Mutations in a nanobody designed against a Parachlamydiaceae response regulator

The target was a putative two-component response regulator from Parachlamydiaceae, possibly a single domain of it.

Target sequence: MNEPKEVLIVEDNEDNSLLAEKILNYYGFKTVVMAHGHSALEYCESHRPDLILMDLSLPDMDGMELTRLLRKKTNYQTVPIIALTAHAMRGIQEYSQEAGLNEFLTKPFLPNDLIDLVRKYLQ

Starting nanobody, numbered sequentially rather than by an antibody scheme: EVQLVESGGGLVQPGGSLRLSCAASGVTLPVLATGWFRQAPGKGREFVATHYNLRFSPRTNYADSVKGRFTISRDNAGNSVYLQMNSLRAEDTAVYYCLFELLDPSRPIQLYDYWGQGTQVTVSS

The predicted pose of the binder on its target:
């Protein structure tokens, strides 16, 4: 029996998180949504998602800082983290590598691009 | 071509029940949500119920006016959606339309709403 891979979605906008949930569930991934960086950290204290999909613009902290905090956890050094961002310019690739992000997608993005990245890191 | 066909409408007394069906054909894109709307004479379309296609955590939403009386469901293939309507009232009289929300995965987030032709529900004593 194959259990579905779990994607943690960290996104404060309910329409965006529901849309991501609908897409990921359709393509066979289980989802959990956290609206704040601190609630995501709390979830990760007792759970380990297979991949984290993260908006960098969270209401309570920078998504880059959330990534750094997660990478300090013993069992989160290898969990794939993909960032969603509206800000493709300003050295984002260098910052993302320093924070420990595996990939980023600039908005607007194709649903196929999201799914291809998720499959890349979970296969 | 996407085609949605509603059925199961009719005339019913207050307190009665009806089960609406909506069968979809020609669907070649992912269906992210399905739902029911209704339109009474002289009014705009009103939300009734939504079924979000969350495979591992199905989620439904209902208008306040129908909560506890109406239940949305769909078949395993996702090509049919149903609305069980219990404890019907005169104010439920309307044309009921099913809705399929499709995603084009090859375009930046773009959702397509497809509507059926409608089925009449009349609740009268």
């Amino acid at each position: 029996m194959n259990e579905p891979k779990e994607v943690l979605i960290v996104e404060d906008n309910e329409d965006n998180s529901l849309l991501a949930e609908k897409i990921l569930n359709y393509y066979g991934f289980k989802t959990v949504v956290m609206a704040h960086g601190h609630s995501a950290l709390e979830y990760c204290e007792s759970h380990r998602p297979d991949l984290i999909l993260m908006d960098l613009s969270l209401p309570d902290m920078d998504g880059m800082e959330l990534t750094r905090l997660l990478r300090k956890k013993t069992n989160y050094q290898t969990v794939p983290i993909i960032a969603l961002t509206a800000h493709a310019m300003r050295g984002i690739q260098e910052y993302s590598q320093e924070a420990g992000l595996n990939e980023f997608l600039t908005k607007p993005f194709l649903p196929n691009d999201l799914i291809d990245l998720v499959r890349k890191y979970l296969q | 071509e996407v085609q949605l066909v509603e059925s199961g409408g009719g005339l019913v007394q207050p307190g009665g029940s009806l089960r609406l069906s909506c069968a979809a054909s020609g669907v070649t894109l992912p269906v992210l949500a399905t739902g029911w709307f209704r339109q009474a004479p002289g009014k705009g379309r009103e939300f009734v119920a939504t079924h979000y296609n969350l495979r591992f955590s199905p989620r439904t939403n209902y208008a306040d006016s129908v909560k506890g009386r109406f239940t949305i469901s769909r078949d395993n293939a996702g090509n049919s959606v149903y609305l069980q309507m219990n404890s019907l009232r005169a104010e439920d009289t309307a044309v009921y339309y099913c809705l399929f929300e499709l995603l084009d995965p090859s375009r930046p987030i773009q959702l397509y709403d497809y509507w059926g032709q409608g089925t009449q529900v009349t609740v009268s004593s």

Every structure and binding outcome described here was computed, and none was measured.

Mutant 1. With aspartate in place of Leu54, lysine in place of Arg55 and histidine in place of Pro108, the modelled interaction became weaker, and no reliable pose emerged. In the starting binder, Leu54 of CDR2 lay against the target's Glu21, Lys22 and Asn25, Arg55 hydrogen-bonded to Asn25 through its backbone, and Pro108 of CDR3 touched target Leu110. Aspartate may have suffered from bringing a negative charge close to Glu21. The starting design remained the reference for comparison.

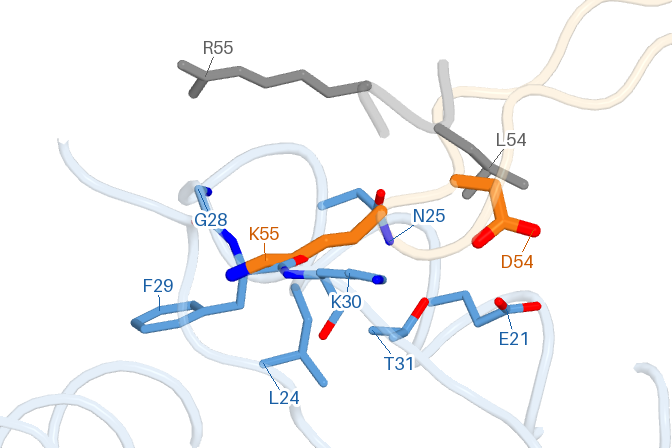
Asp54 and Lys55 overlaid on the reference pose near target Glu21 and Asn25, with old side chains gray, new ones orange and target residues blue. Here and below, any dashes link polar atoms that lie close in one sampled model; the text follows the consensus of the predictions, so the two can differ.

Mutant 2. Lysine in place of Asn53 and tyrosine in place of Leu54 weakened the modelled interaction. Asn53 had made no consistent contact, whereas Leu54 rested on the target helix that carries Glu21 and Lys22. A rigid aromatic ring may fit there less well than leucine, although the mutant could not be placed with enough certainty to tell. The reference stood.

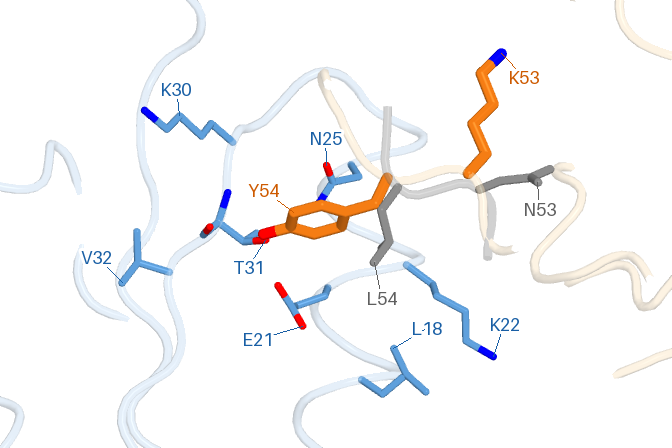
Lys53 and Tyr54 overlaid on the reference pose near target Glu21, Lys22 and Asn25.

Mutant 3. Alanine in place of Leu32 and leucine in place of Pro105 made the modelled interaction stronger. In CDR1, alanine kept only a trace of leucine's contact with target Lys22. In CDR3, Pro105 had hydrogen-bonded through its backbone to target Asn112; Leu105 lay instead against target Tyr26 and Tyr27, plausible partners for a nonpolar side chain. The pose shifted as well. Binder Tyr52 reached Lys22, and Arg107 met Asn112 and formed a salt bridge with target Asp116, while binder Leu54, Leu103 and Pro108 lost their packing with Asn25, Pro111 and Leu110, respectively. Both mutations entered the reference.

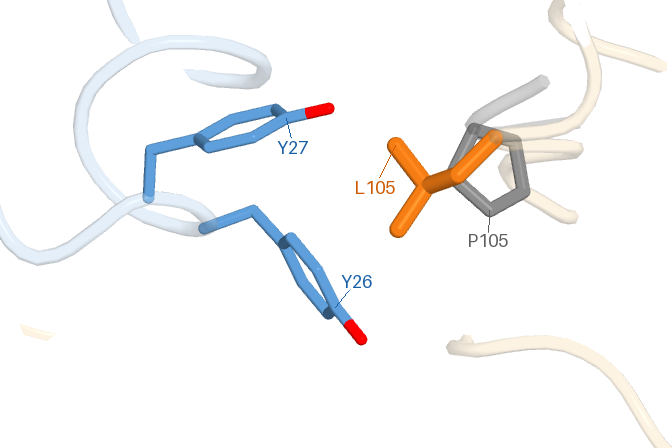
Leucine in place of Pro105 beside target Tyr26 and Tyr27, with the old binder overlaid on the new pose.

Mutant 4. Proline in place of Leu54, with aspartate in place of Pro108, left the modelled interaction much weaker and the pose uncertain. Leu54 had covered target Glu21 and Lys22, while Pro108 only grazed target Asn112. Proline has less reach than leucine and restricts the backbone, so it may have disturbed CDR2. Neither mutation was kept.

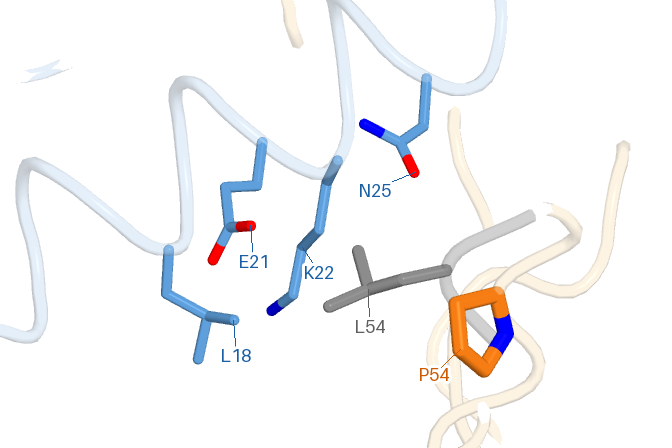
Pro54 overlaid on the reference pose near target Leu18, Glu21, Lys22 and Asn25.

Mutant 5. This mutant carried isoleucine in place of Pro30, leucine in place of Ser57 and glutamine in place of Arg107, and its modelled interaction was far weaker. Pro30 had rested on target Tyr26, Ser57 had hydrogen-bonded to Glu21, and Arg107 had paired with Asp116. Leucine's side chain cannot donate a hydrogen bond, and glutamine cannot form a salt bridge, but without a dependable pose the cause stayed open. The reference was unchanged.

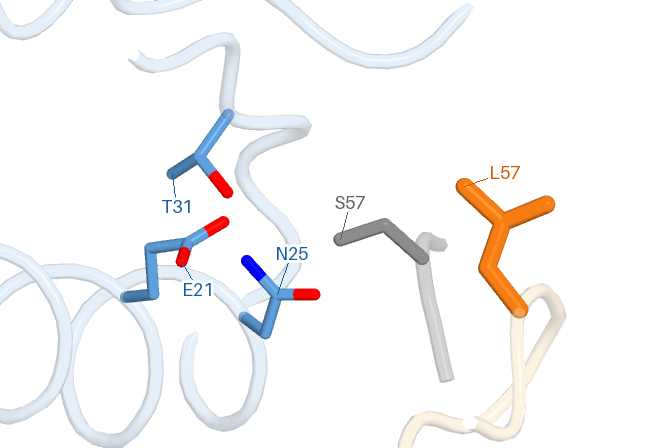
Leu57 overlaid on the reference pose near target Glu21, Asn25 and Thr31.

Mutant 6. With isoleucine in place of Ala32, asparagine in place of Pro108 and isoleucine in place of Tyr112, the modelled interaction became much stronger. Ile32 packed against target Lys22, which alanine had only brushed, and the hydrocarbon stem of lysine is a reasonable partner for such a side chain. Asn108 stayed at the edge of target Asn112, and binder residue 112 had no regular contact before or after. Meanwhile, binder Leu105 lost its packing with Tyr27, and Arg107 let go of Asn112 and Asp116, so that salt bridge was evidently dispensable. Ile32 offered the most visible explanation, but its effect was not isolated. This mutant became the reference.

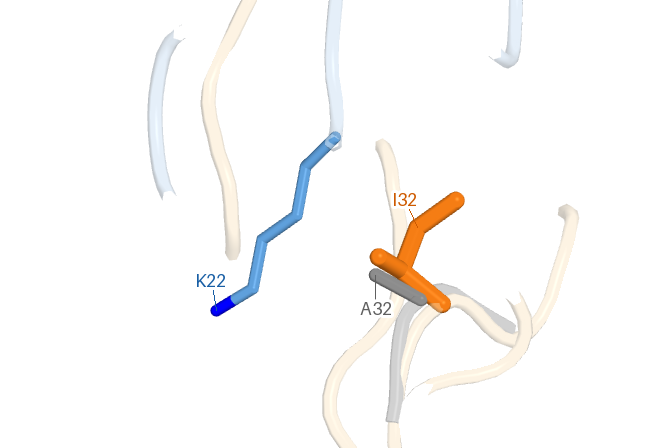
Isoleucine in place of Ala32 beside target Lys22.

Mutant 7. Tryptophan in place of both Tyr52 and Leu105 weakened the modelled interaction sharply. Tyr52 had lain across target Leu18 and Lys22, and Leu105 against Tyr26. The double ring may have been too bulky at either site, though no trustworthy pose was available to show it. The mutant was set aside.

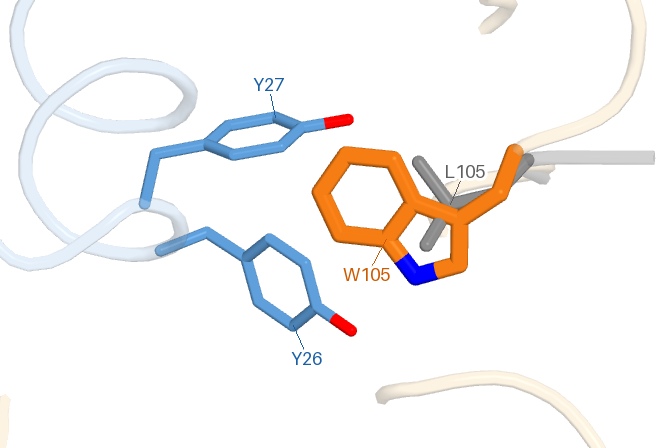
Trp105 overlaid on the reference pose near target Tyr26 and Tyr27.

Mutant 8. Histidine in place of Pro30, glutamine in place of Arg55 and asparagine in place of Ile109 gave a much weaker modelled interaction, with no settled pose. In the reference, Pro30 touched target Tyr26, and Arg55 lay on Asn25 and hydrogen-bonded to the backbone of Tyr26. Ile109 nestled among target Tyr27, Pro111 and Asn112, with a hydrogen bond from its backbone to Asn112. Polar asparagine would probably be a poor substitute against the tyrosine and proline rings. None of these mutations was retained.

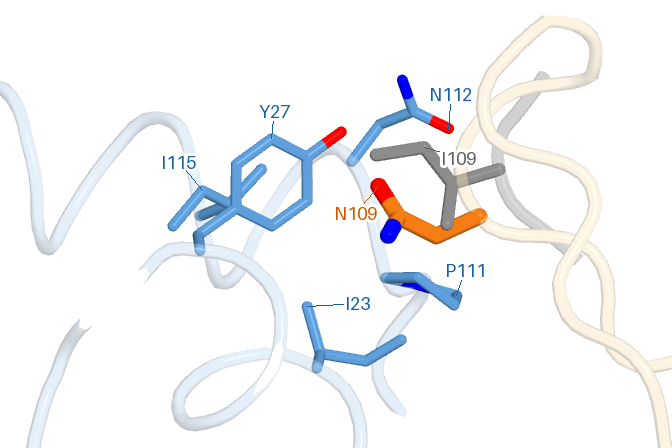
Asn109 overlaid on the reference pose near target Tyr27, Pro111 and Asn112.

Mutant 9. When leucine stood in place of Tyr52, phenylalanine in place of Leu103 and glutamine in place of Leu105, the modelled interaction was far weaker. Leu52 kept the contact with target Leu18 but lost Lys22. Phe103 reached Tyr27 as well as Tyr26, and Gln105 added a hydrogen bond to Tyr26 while still resting against it. Reduced cover of Lys22 may have mattered, but the contacts did not readily explain so large a decline. The reference held.

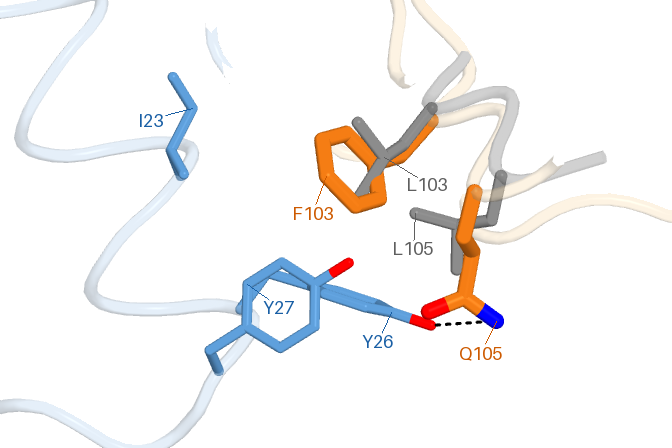
Phe103 and Gln105 beside target Ile23, Tyr26 and Tyr27.

Mutant 10. Serine in place of Pro30, proline in place of Arg59 and tryptophan in place of Leu105 greatly weakened the modelled interaction and left the binder's position unresolved. Pro30 and Leu105 had both contacted target Tyr26, and Arg59 had formed a salt bridge with Glu21. Serine offers little nonpolar surface, proline cannot replace the charge, and Trp105 had also been present in mutant 7, so each was suspect. All were dropped.

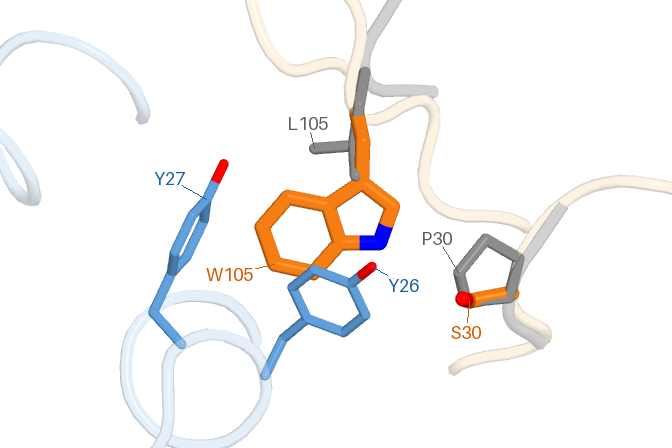
Ser30 and Trp105 overlaid on the reference pose near target Tyr26 and Tyr27.

Mutant 11. With aspartate in place of Leu54, serine in place of Phe56 and lysine in place of Leu111, the modelled interaction became far weaker, and no credible pose was found. Phe56 had spread over target Pro4, Asn25, Gly28, Phe29 and Lys30, a surface that serine is too small to cover. Asp54 again put a charge where leucine had met Glu21, while binder Leu111 had only skimmed Leu19 and Lys22. The reference was retained.

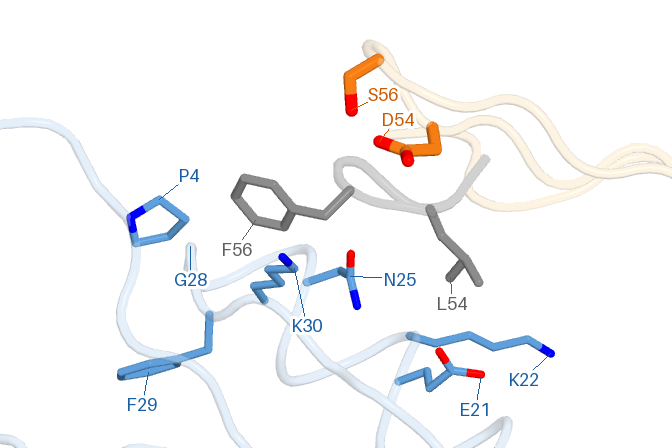
Asp54 and Ser56 overlaid on the reference pose near target Pro4, Glu21, Asn25 and Phe29.

Mutant 12. Asparagine in place of Ser57 and glutamate in place of Arg107 left the modelled interaction essentially unchanged. Ser57 had been only loosely in touch with the target, whereas Asn57 hydrogen-bonded to its Glu21 and Thr31, including the backbone of Thr31. Glu107 made a backbone hydrogen bond to target Asn112, where arginine had had no lasting contact. The new bonds brought no net predicted gain, perhaps because exposed polar groups bond just as well to water. The pair was not adopted.

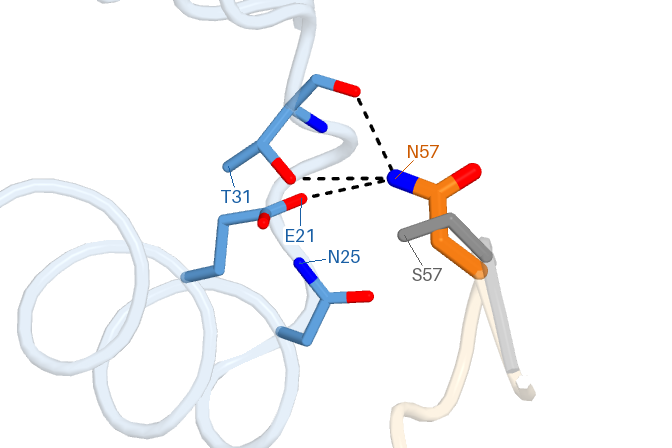
Asparagine in place of Ser57 beside target Glu21, Asn25 and Thr31.

Mutant 13. Isoleucine in place of Pro30, together with tryptophan in place of Leu103, made the modelled interaction much weaker. Both original residues had leaned on target Tyr26. Their replacements were also hydrophobic, which suggested that size or loop shape mattered here, although the mutant's pose was too uncertain to confirm this. The reference stayed as it was.

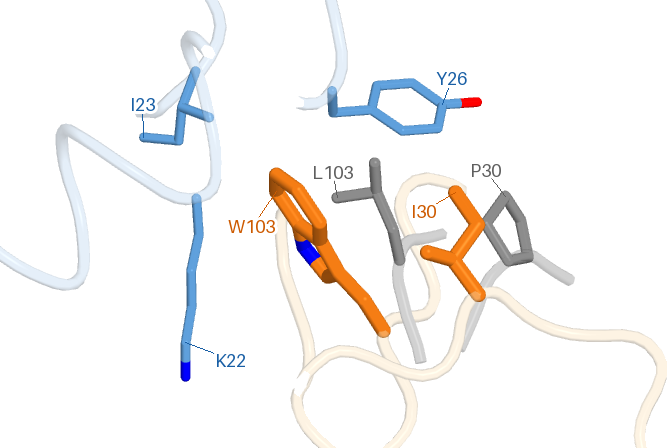
Ile30 and Trp103 shown with target Lys22, Ile23 and Tyr26.

Mutant 14. Aspartate in place of Leu54, asparagine in place of Arg55 and glutamine in place of Asn108 again produced a far weaker modelled interaction, without a reliable pose. Asn108 had been peripheral, so suspicion fell on CDR2. Aspartate lacked leucine's nonpolar surface for target Glu21, Lys22 and Asn25, and asparagine may have been too short to reach the Tyr26 backbone as arginine had. The mutations were discarded.

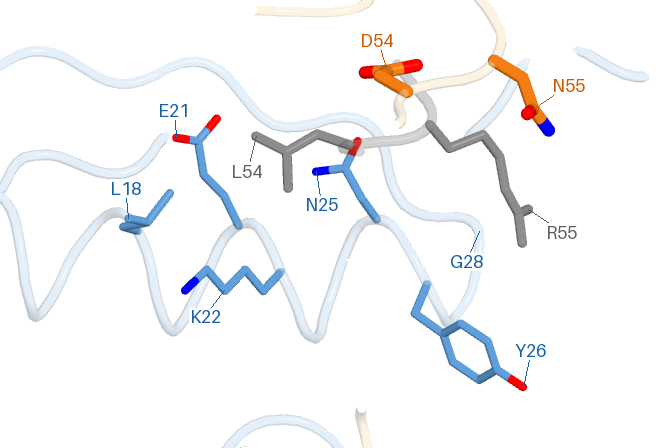
Asp54 and Asn55 overlaid on the reference pose near target Glu21, Lys22, Asn25 and Tyr26.

Mutant 15. With isoleucine in place of Pro30, valine in place of Tyr52 and asparagine in place of Arg59, the modelled interaction weakened greatly, and the binder could not be reliably positioned. The proline that had met target Tyr26 was gone, valine was probably too short to span Leu18 and Lys22, and asparagine had no charge to pair with Glu21. Any of these could have contributed, and none was carried forward.

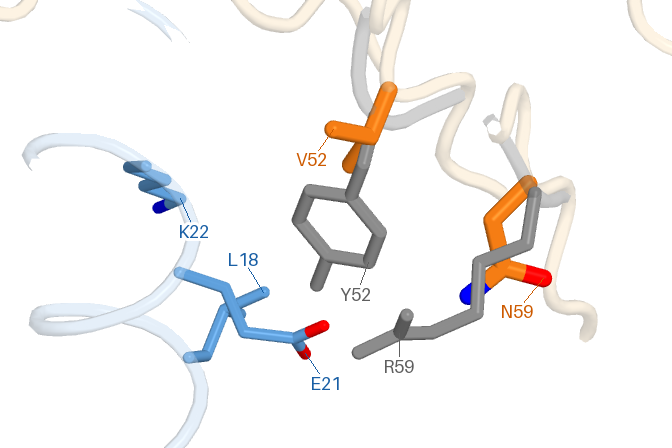
Val52 and Asn59 overlaid on the reference pose near target Leu18, Glu21 and Lys22.

Mutant 16. Asparagine in place of Ser57, threonine in place of Leu105 and glutamate in place of Gln110 strengthened the modelled interaction. Asn57 only brushed target Glu21 and Asn25, without the hydrogen bonds seen in mutant 12. Thr105 lightly touched Tyr26 and Tyr27, where leucine had packed on Tyr26, and binder residue 110 had no consistent contact in either form. The contacts did not account for the gain. All three mutations were kept.

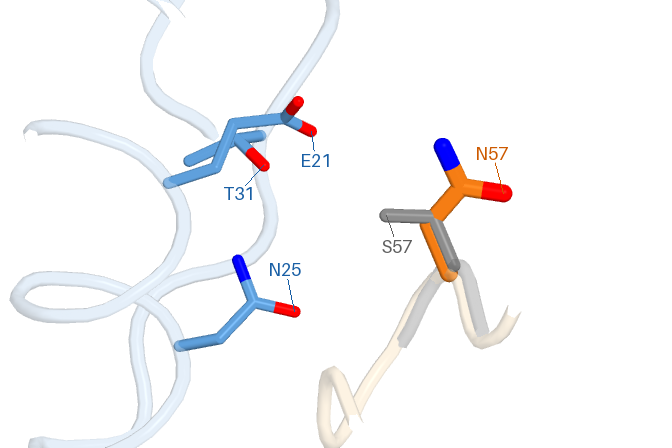
Asn57 in place of serine, shown with target Glu21, Asn25 and Thr31.

Mutant 16 was the best design overall, with a confidently predicted interface and a modelled interaction much stronger than that of the start. It differed from the starting nanobody by Ile32, Asn57, Thr105, Asn108, Glu110 and Ile112.

Final sequence: EVQLVESGGGLVQPGGSLRLSCAASGVTLPVIATGWFRQAPGKGREFVATHYNLRFNPRTNYADSVKGRFTISRDNAGNSVYLQMNSLRAEDTAVYYCLFELLDTSRNIELIDYWGQGTQVTVSS

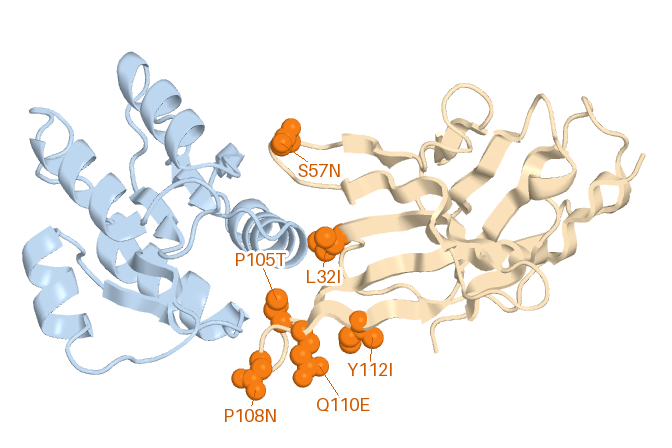
The final complex, with the target pale blue, the binder pale orange and the side chains that differ from the start as orange spheres.

The predictions favored a binder that covered the target's helical surface from Leu18 to Tyr27, the loop after it, and Pro111 and Asn112. Near target Lys22, they favored aliphatic side chains at binder positions 32 and 54, tyrosine at 52 reaching across to Leu18, and Glu101 as a salt-bridge partner. Binder Arg59 supplied the positive charge for target Glu21. Arg55 and Phe56 held target Asn25 through backbone hydrogen bonds, with the phenylalanine also covering Pro4 and Gly28 to Lys30. Compact nonpolar residues suited the target's tyrosines: Pro30 and Leu103 against Tyr26, and Ile109 against Tyr27 and Pro111. Binder position 105 accepted leucine or threonine, and positions 57, 107, 108, 110 and 112 made little or no contact in the final model.

The predictions disfavored mutants that replaced binder Pro30, Tyr52, Leu54, Arg55 or Arg59, placed a large aromatic at 103 or 105, or put a small polar residue at 56 or 109. Since every mutant combined several mutations, these were patterns rather than isolated effects. Overall, preserving the nonpolar fit and the charge pairs with target Glu21 and Lys22 appeared to count for more than adding hydrogen bonds at the rim.